# A nanobody against the sulfur carrier protein ThiS

The surface that this nanobody covers on ThiS, a sulfur carrier protein from Actinomycetota, takes in the end of a strand, a helix and the neighbouring loops. It mixes nonpolar side chains with acidic ones and exposed backbone.

Target sequence: MNITLNGTGHTVPEGASITMLVSEVTGRDLAADGQAVDGRRLGVAVARNATVVPRSMWFATALAEGDDVELVTAVQGG

Starting nanobody sequence: QVQLVESGGGLVQAGGSLRLSCAASGSISNYKFMGWYRQAPGKQRELVAAISRRGTAYYADSVKGRFTLSRDNAKNTVYLQMNSLKPEDTAVYYCNVFKGTDYWGQGTQVTVSS

Computed backbone of the complex, before any changes:
């Protein structure tokens, strides 16, 4: 299904959670609490349709067709 | 260009177990997720479980603790172990591969009688 991710079209699995989206984009596997399973810090914040989704709720928040998602990393610049 | 072959569906009494298998072939070397969806009559298809290439599994809340998704990378095969089955688990179960888009199997019927 199609969403907008940071202003650009993006495809995700049908019914994917925010956890699965973040895992796909960052290349990191995540636990249910939204932390990386490798134990390293994951500095990511997510908003869906202009509402911040807490990391603890990512696993329970399913994306829908046409959702507008912003994903912000803690690392600025390059 | 992706072929998915499901097996293991059938009729089982409530409290019973089934194991579904799905073998994938074709252009799948860079898939992002493999897993299972289900669709009961009159309902929308829902994600049941998905596993990443690195082996982390994600589950719907309704099946957590009862279903286990596992993978054999050498065979490009995923298995769904379904324990403590309930009548509400009755559905057609679809194997899925996500690689840029969703690819679907033909579905296998699981029927849980009370």
């Amino acid at each position: 299904m199609n969403i907008t991710l940071n202003g650009t079209g993006h495809t995700v699995p049908e019914g994917a959670s925010i956890t699965m989206l973040v895992s796909e984009v960052t290349g990191r596997d995540l636990a249910a609490d939204g932390q990386a399973v490798d134990g390293r810090r994951l500095g990511v914040a997510v908003a869906r349709n202009a509402t911040v989704v807490p990391r603890s709720m990512w696993f329970a928040t399913a994306l829908a067709e046409g959702d507008d998602v912003e994903l912000v990393t803690a690392v600025q610049g390059g | 260009q992706v072929q998915l072959v499901e097996s293991g569906g059938g009729l089982v009494q409530a409290g019973g177990s089934l194991r579904l298998s799905c073998a994938a072939s074709g252009s799948i070397s860079n898939y992002k997720f493999m897993g299972w969806y289900r669709q009961a009559p009159g309902k929308q298809r829902e994600l049941v479980a998905a596993i990443s290439r690195r082996g982390t599994a994600y589950y719907a809340d309704s099946v957590k603790g009862r279903f286990t998704l596992s993978r054999d990378n050498a065979k490009n095969t995923v298995y769904l172990q379904m324990n403590s089955l309930k009548p509400e688990d009755t559905a057609v179960y679809y194997c899925n591969v996500f690689k840029g888009t969703d690819y679907w199997g033909q579905g296998t019927q699981v029927t849980v009688s009370s």

All structures and binding effects here are computed estimates that only experiments could confirm. Residues are numbered sequentially along each chain, without an antibody numbering scheme.

At the start, the nanobody's CDR3 loop lies along target residues T11 to E14, and its framework also meets E14. CDR1 reaches the target's P13 and M20, while CDR2 covers T19, M20 and the loop from G27 to L30. Each trial mutates the best design so far and is compared with it.

## Trial 1: F98L and G100L

F98L and G100L in the binder are predicted to weaken binding greatly. Both lie in CDR3, where F98 rests against the target's T11, V12 and P13, and the backbone of G100 hydrogen-bonds to T11. The variant has no reliable modelled placement. Losing the ring or crowding the glycine site could each be responsible.

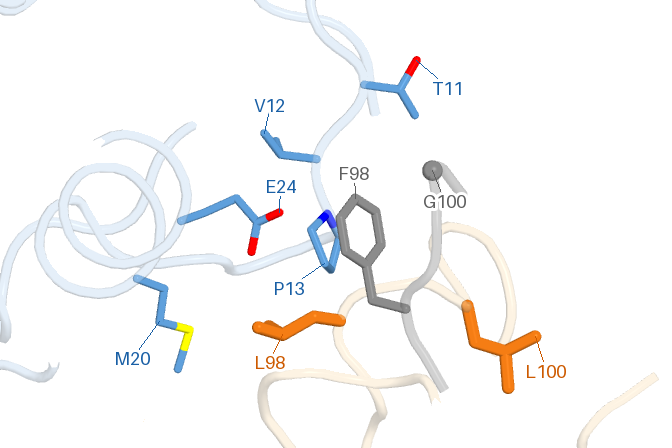
F98L and G100L near target T11, V12 and P13, with old side chains gray, new ones orange and target residues blue. Throughout, dashed lines are the polar contacts of just the one model drawn; the text follows the consensus of the predictions, so the two can differ.

## Trial 2: K32Q, T56V and T101R

With K32Q, T56V and T101R, the binder is expected to hold the target about as before, and the mutations are not kept. In CDR1, glutamine only grazes the target's E24, as lysine does. In CDR2, valine matches threonine's shape and still lies against the target's D29. CDR3 position 101 makes no lasting contact either way.

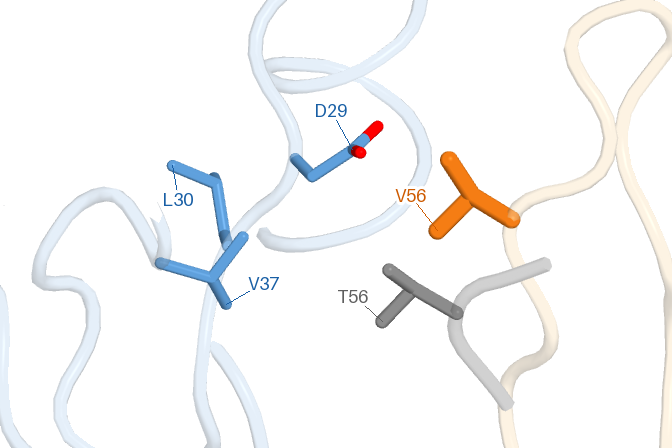
T56V beside target D29, L30 and V37.

## Trial 3: R54N and T56Y

The binder with R54N and T56Y should, by prediction, bind about as avidly as the starting design, which stays. In CDR2, the shorter asparagine gives up arginine's hydrogen bond to the target's G27 backbone and most of its contact with G27 and D29. The larger tyrosine extends from target D29 to L30 and V37, and the binder's Y58 gains a hydrogen bond to D29. Gains and losses may cancel.

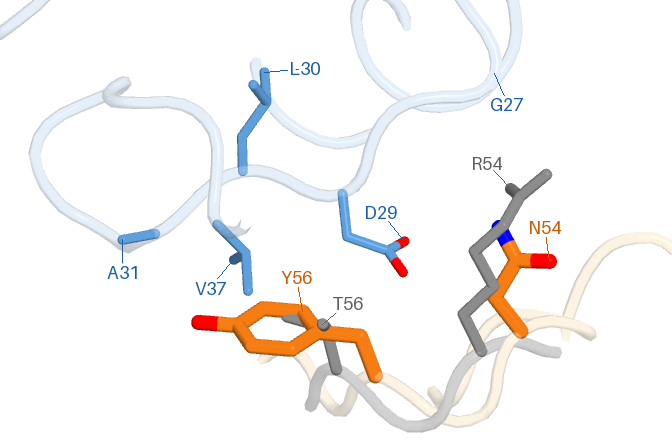
R54N and T56Y near target G27, D29, L30 and V37.

## Trial 4: K32E

What happens to predicted binding with K32E is that it stays roughly put, and the mutation is dropped. Reversing a charge near the target's E24 might seem costly, but both side chains only brush it, probably too lightly to matter.

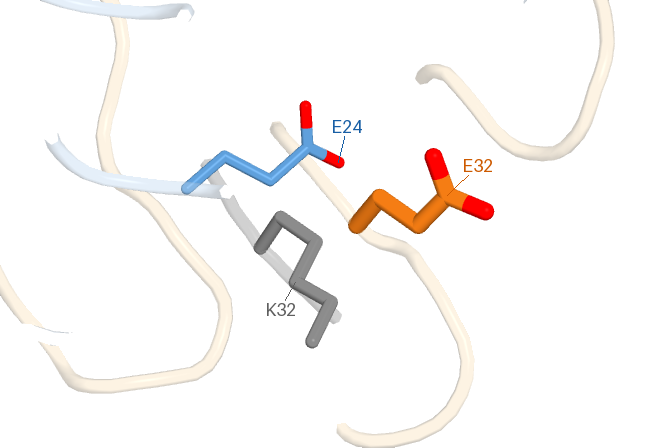
K32E beside target E24.

## Trial 5: F33K and Y58R

F33K and Y58R sharply weaken the computed binding. F33 in CDR1 covers the target's P13 and M20. Y58 in CDR2 lies on target T19 and M20 and hydrogen-bonds to the L30 backbone. No dependable arrangement emerges for the variant, plausibly because flexible, charged side chains are poor replacements for rings around a methionine.

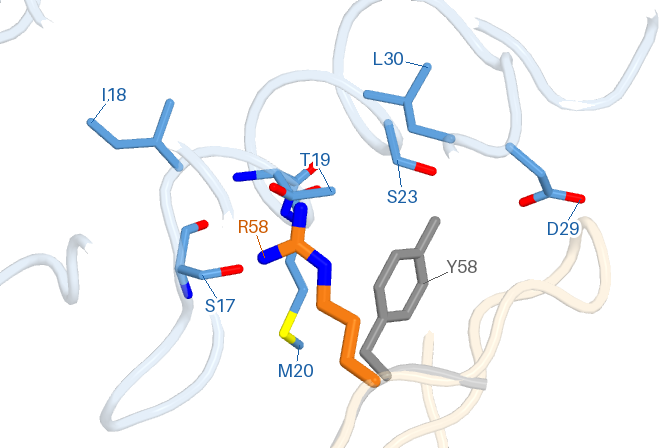
Y58R near target T19, M20 and L30, with the variant overlaid on the earlier design's pose.

## Trial 6: F98L and D102I

Once F98L and D102I are introduced, the binder is predicted to bind far more loosely, and its position becomes uncertain. Besides removing the ring at 98, this pair replaces a CDR3 aspartate that touches the target's P13 and hydrogen-bonds to the E14 backbone. Isoleucine's side chain cannot form such a bond, though either mutation could explain the loss.

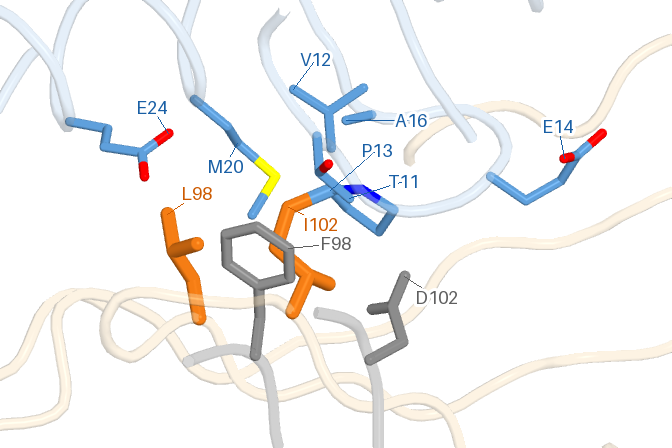
F98L and D102I near target T11, V12, P13 and E14.

## Trial 7: F33Q, Y58K and F98M

The binder with F33Q, Y58K and F98M is expected to bind much less avidly than the best design so far. One ring disappears from each CDR, and no convincing complex is found. Together these rings cover the target's T11 to P13, T19 and M20, so the trial cannot rank their importance.

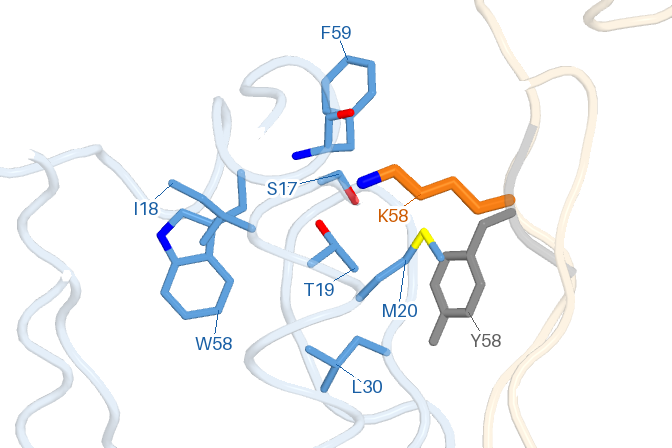
Y58K near target T19, M20 and L30, with the variant superimposed on the earlier pose.

## Trial 8: F98M

With F98M alone, predicted binding falls steeply and the binder finds no settled position. Methionine is nonpolar and fairly large, so greasiness alone seems insufficient here. The target's T11, V12 and P13 probably need a flat, rigid partner, and aromatic rings commonly stack well against proline.

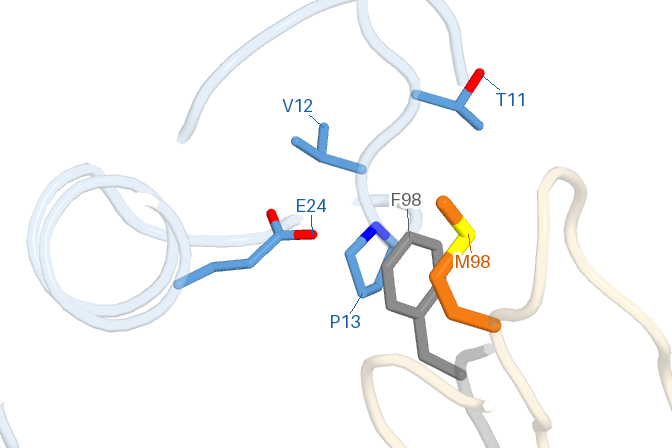
F98M against target T11, V12 and P13.

## Trial 9: T56K, G100N and D102N

T56K, G100N and D102N are predicted to weaken binding. Lysine lies against the target's D29 without forming a salt bridge. N100 loses the backbone hydrogen bond to target T11, while N102 touches E14 but loses the bond to its backbone and the contact with P13. A new salt bridge from the binder's K32 to target E24 apparently cannot offset these CDR3 losses.

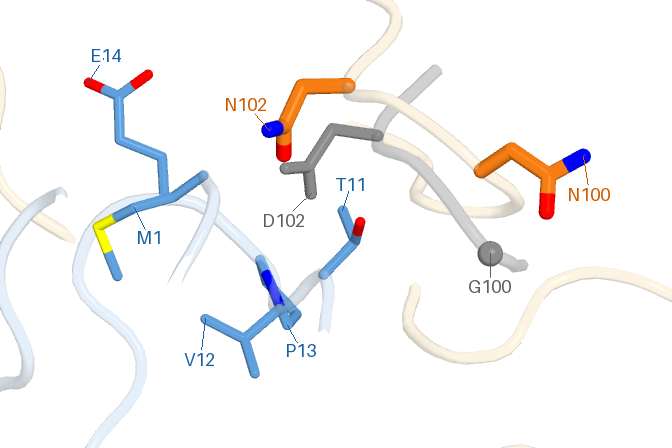
G100N and D102N near target T11, P13 and E14.

## Trial 10: S52E, R54Y and T56V

Once it carries S52E, R54Y and T56V, the binder has much looser computed binding and no trustworthy placement. All three original CDR2 residues meet the target's D29, S52 through a hydrogen bond. Glutamate at 52 may repel that aspartate, but R54's bond to the target's G27 backbone is also at stake. T56V seems less suspect, being tolerated in trial 2.

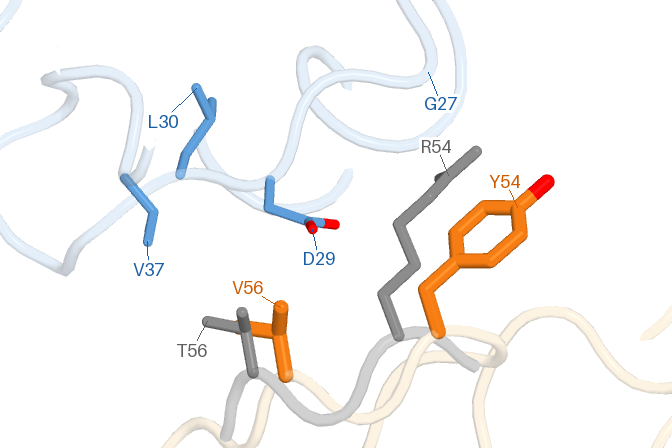
R54Y and T56V near target G27, D29 and L30.

## Trial 11: F98G

The binder with F98G is predicted to bind far less avidly than the best design so far. Glycine leaves no side chain to cover the target's T11, V12 and P13, and the model cannot place the binder securely. Like F98M, this points to a need for the ring.

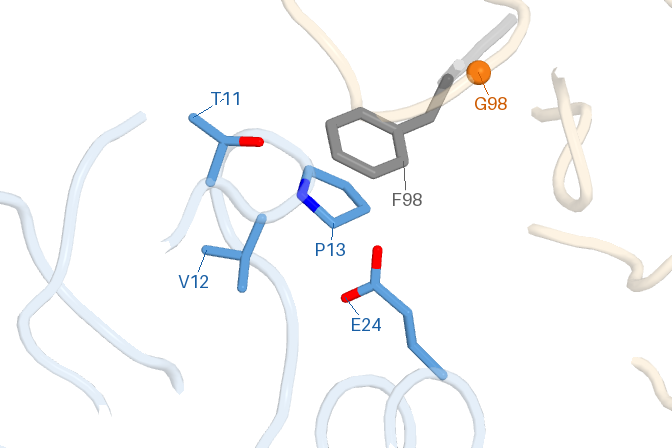
F98G near target T11, V12 and P13, with the variant set onto the earlier pose.

## Trial 12: F33V and S52A

What F33V and S52A do to predicted binding is lower it drastically, leaving no well-defined complex. Valine has less reach than phenylalanine toward the target's P13 and M20, and alanine lacks the hydroxyl that bonds to D29. Their separate costs are unknown.

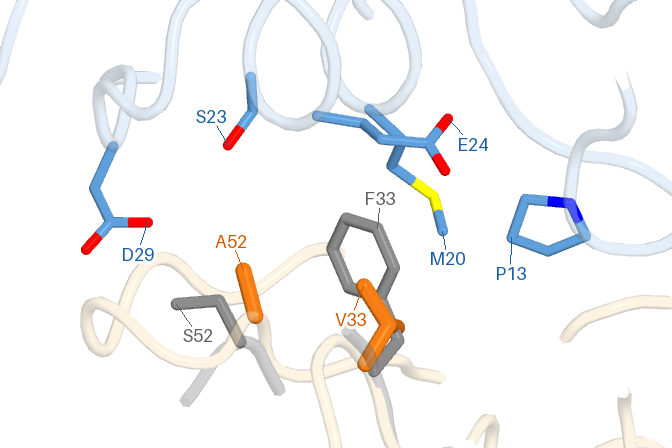
F33V and S52A near target P13, M20 and D29, with the variant overlaid on the earlier pose.

## Trial 13: K32R

K32R in the binder is predicted to strengthen binding, and the variant becomes the best design so far. Where lysine only skims the target's E24, arginine forms a salt bridge with it and hydrogen-bonds to both the side chain and backbone of T11. Its broad guanidinium group can serve several partners at once, which likely explains why it helps where glutamine and glutamate show no benefit in this starting setting.

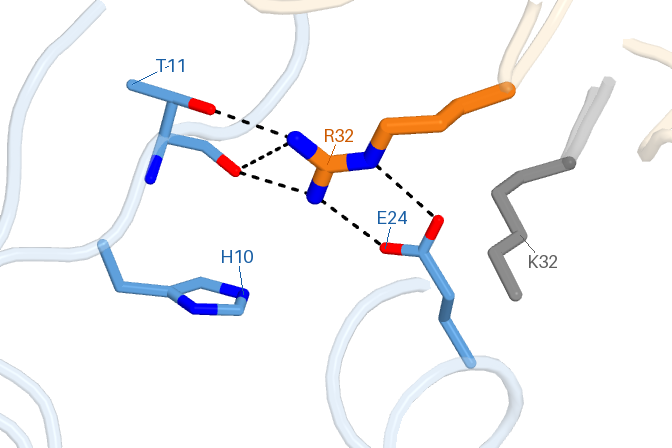
K32R near target H10, T11 and E24.

## Trial 14: A50V, A57T and K99L

Once A50V, A57T and K99L are added, the binder is expected to bind more tightly, and all three are carried forward. In CDR2, valine presses against the target's M20, which alanine hardly reaches. Positions 57 and 99 have no stable target contact before or after. Meanwhile, the binder's T56 and Y58 lose packing against target D29 and S23, respectively. Better coverage of M20 is a plausible cause, but A50V is not tested alone.

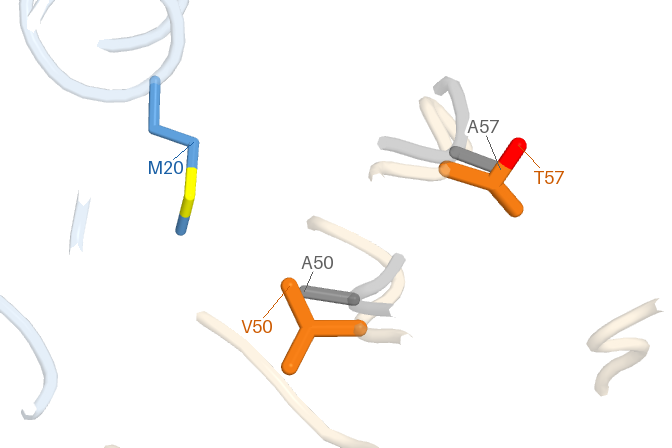
A50V and A57T, shown with target M20.

## Trial 15: R32Q and R54W

The binder with R32Q and R54W is predicted to bind more avidly than the best design so far, and replaces it. Q32 gives up arginine's bonds to target T11 and its salt bridge, but lies against E24 and hydrogen-bonds to it. The binder's R53 now supplies a salt bridge to E24.

R54 by this stage has a salt bridge to target D29 as well as its bond to the G27 backbone. Tryptophan trades both for broad contact across G27, R28 and D29. The binder's Y58 also shifts its hydrogen bond from target S23 to the L30 backbone and touches A32. The gain may come from this whole rearrangement, so neither mutation can claim it alone.

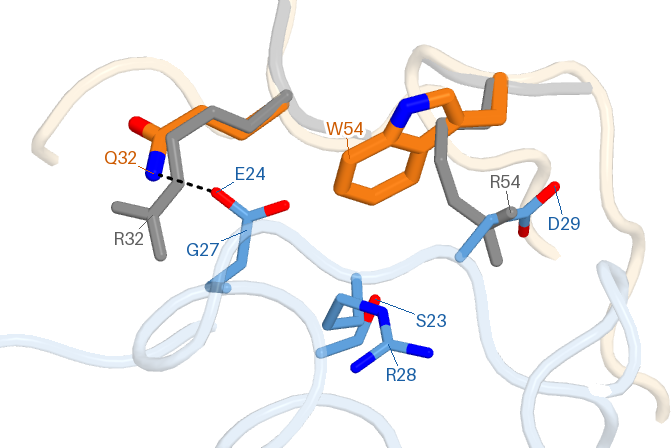
R32Q and R54W near target E24, G27, R28 and D29, with the old binder laid onto the new pose.

## Trial 16: Q32Y, R53N and F98M

With Q32Y, R53N and F98M, computed binding goes down sharply and no credible complex remains. The first two replace the residues that bond to the target's E24. F98M, facing target T11 to P13, is already very damaging alone in trial 8, so we learn little about the others.

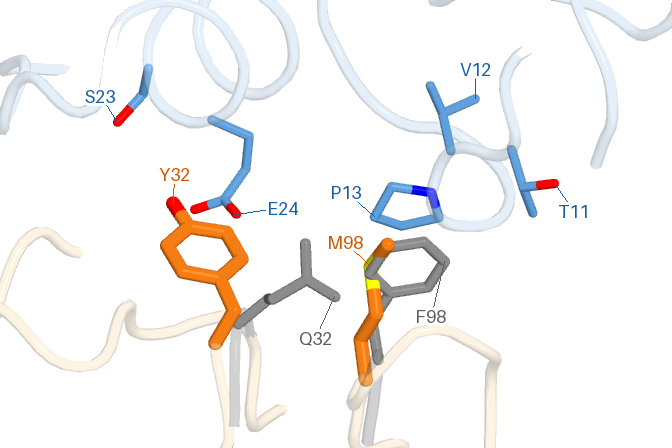
Q32Y and F98M near target T11, P13 and E24, with the variant superimposed on the earlier pose.

## Trial 17: F33T, S52L and R53K

F33T, S52L and R53K are predicted to weaken binding severely, leaving the binder's placement unresolved. F33 now spans the target's P13, M20 and E24, a lot for a small threonine to cover. Leucine adds bulk where S52 only grazes target D29, and lysine keeps the charge but changes the geometry of R53's bridge to E24. Any of these may contribute.

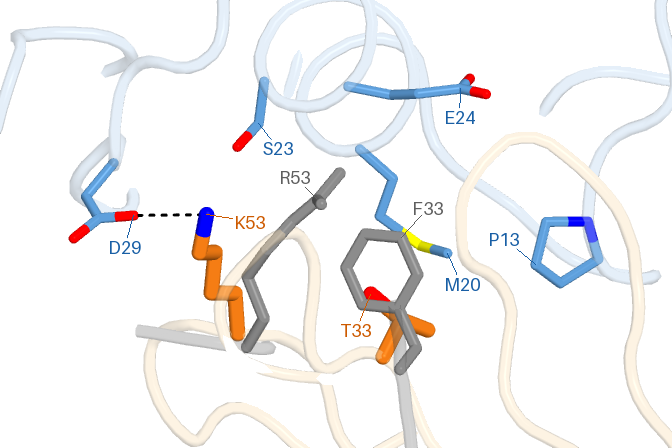
F33T and R53K near target P13, M20 and E24.

## Trial 18: F33V, R53N and F98R

Once F33V, R53N and F98R are made, modelled binding is far looser, with no clear docking position. The binder loses both rings around the target's P13 and the charge that pairs with E24. Arginine at 98 is probably another poor substitute for phenylalanine, although it is not isolated here.

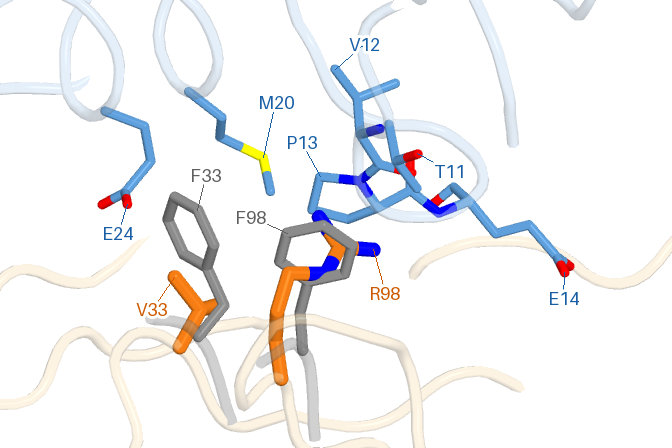
F33V and F98R near target V12, P13 and M20, with the variant set onto the earlier pose.

## Trial 19: R53P and Y59S

The binder with R53P and Y59S is expected to bind much less avidly than the best design so far, and has no reliable placement. Proline removes the salt bridge to the target's E24 and may distort CDR2. The binder's Y59 only brushes the target's F59, which makes R53P the likelier cause, though Y59 could also support the nanobody's fold.

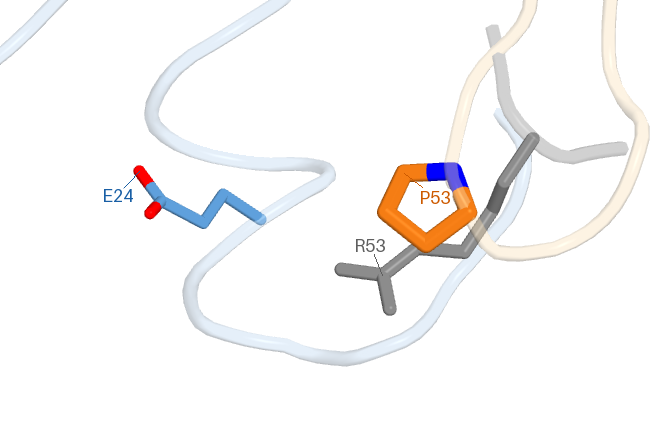
R53P beside target E24.

## The resulting design

The best design overall comes from trial 15 and carries K32Q, A50V, R54W, A57T and K99L relative to the start. Its predicted binding is far better, and its interface is modelled with confidence.

Final nanobody sequence: QVQLVESGGGLVQAGGSLRLSCAASGSISNYQFMGWYRQAPGKQRELVAVISRWGTTYYADSVKGRFTLSRDNAKNTVYLQMNSLKPEDTAVYYCNVFLGTDYWGQGTQVTVSS

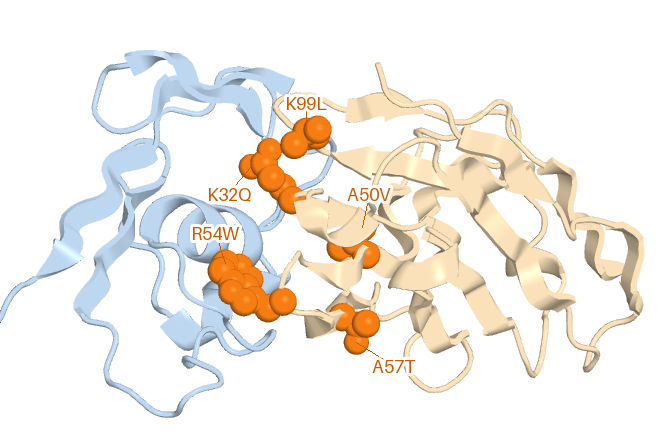
The final complex, with the target pale blue, the binder pale orange and side chains that differ from the start as orange spheres.

## What this target wants from a binder

The predictions favor aromatic rings over the target's nonpolar patches. The clearest case is the binder's F98 on target T11 to P13, where methionine and glycine are each very costly alone. F33 and Y58 also appear important around target M20, though they are only changed alongside other residues. The binder's L47 and V50 add nonpolar cover there, and W54 lies across the target's G27 to D29 loop.

The acidic residues are best met by well-placed polar partners. The binder's Q32 and R53 engage target E24, and T56 hydrogen-bonds to D29. Target E14 is held by the unmutated framework residues Y37, R45 and W104, and by a backbone bond from the binder's D102, despite their like charges.

The predictions argue against replacing the rings at 33, 58 and 98 with small or flexible side chains. More tentatively, they discourage disturbing G100 and D102, removing R53, or placing an acid at 52 beside the target's D29.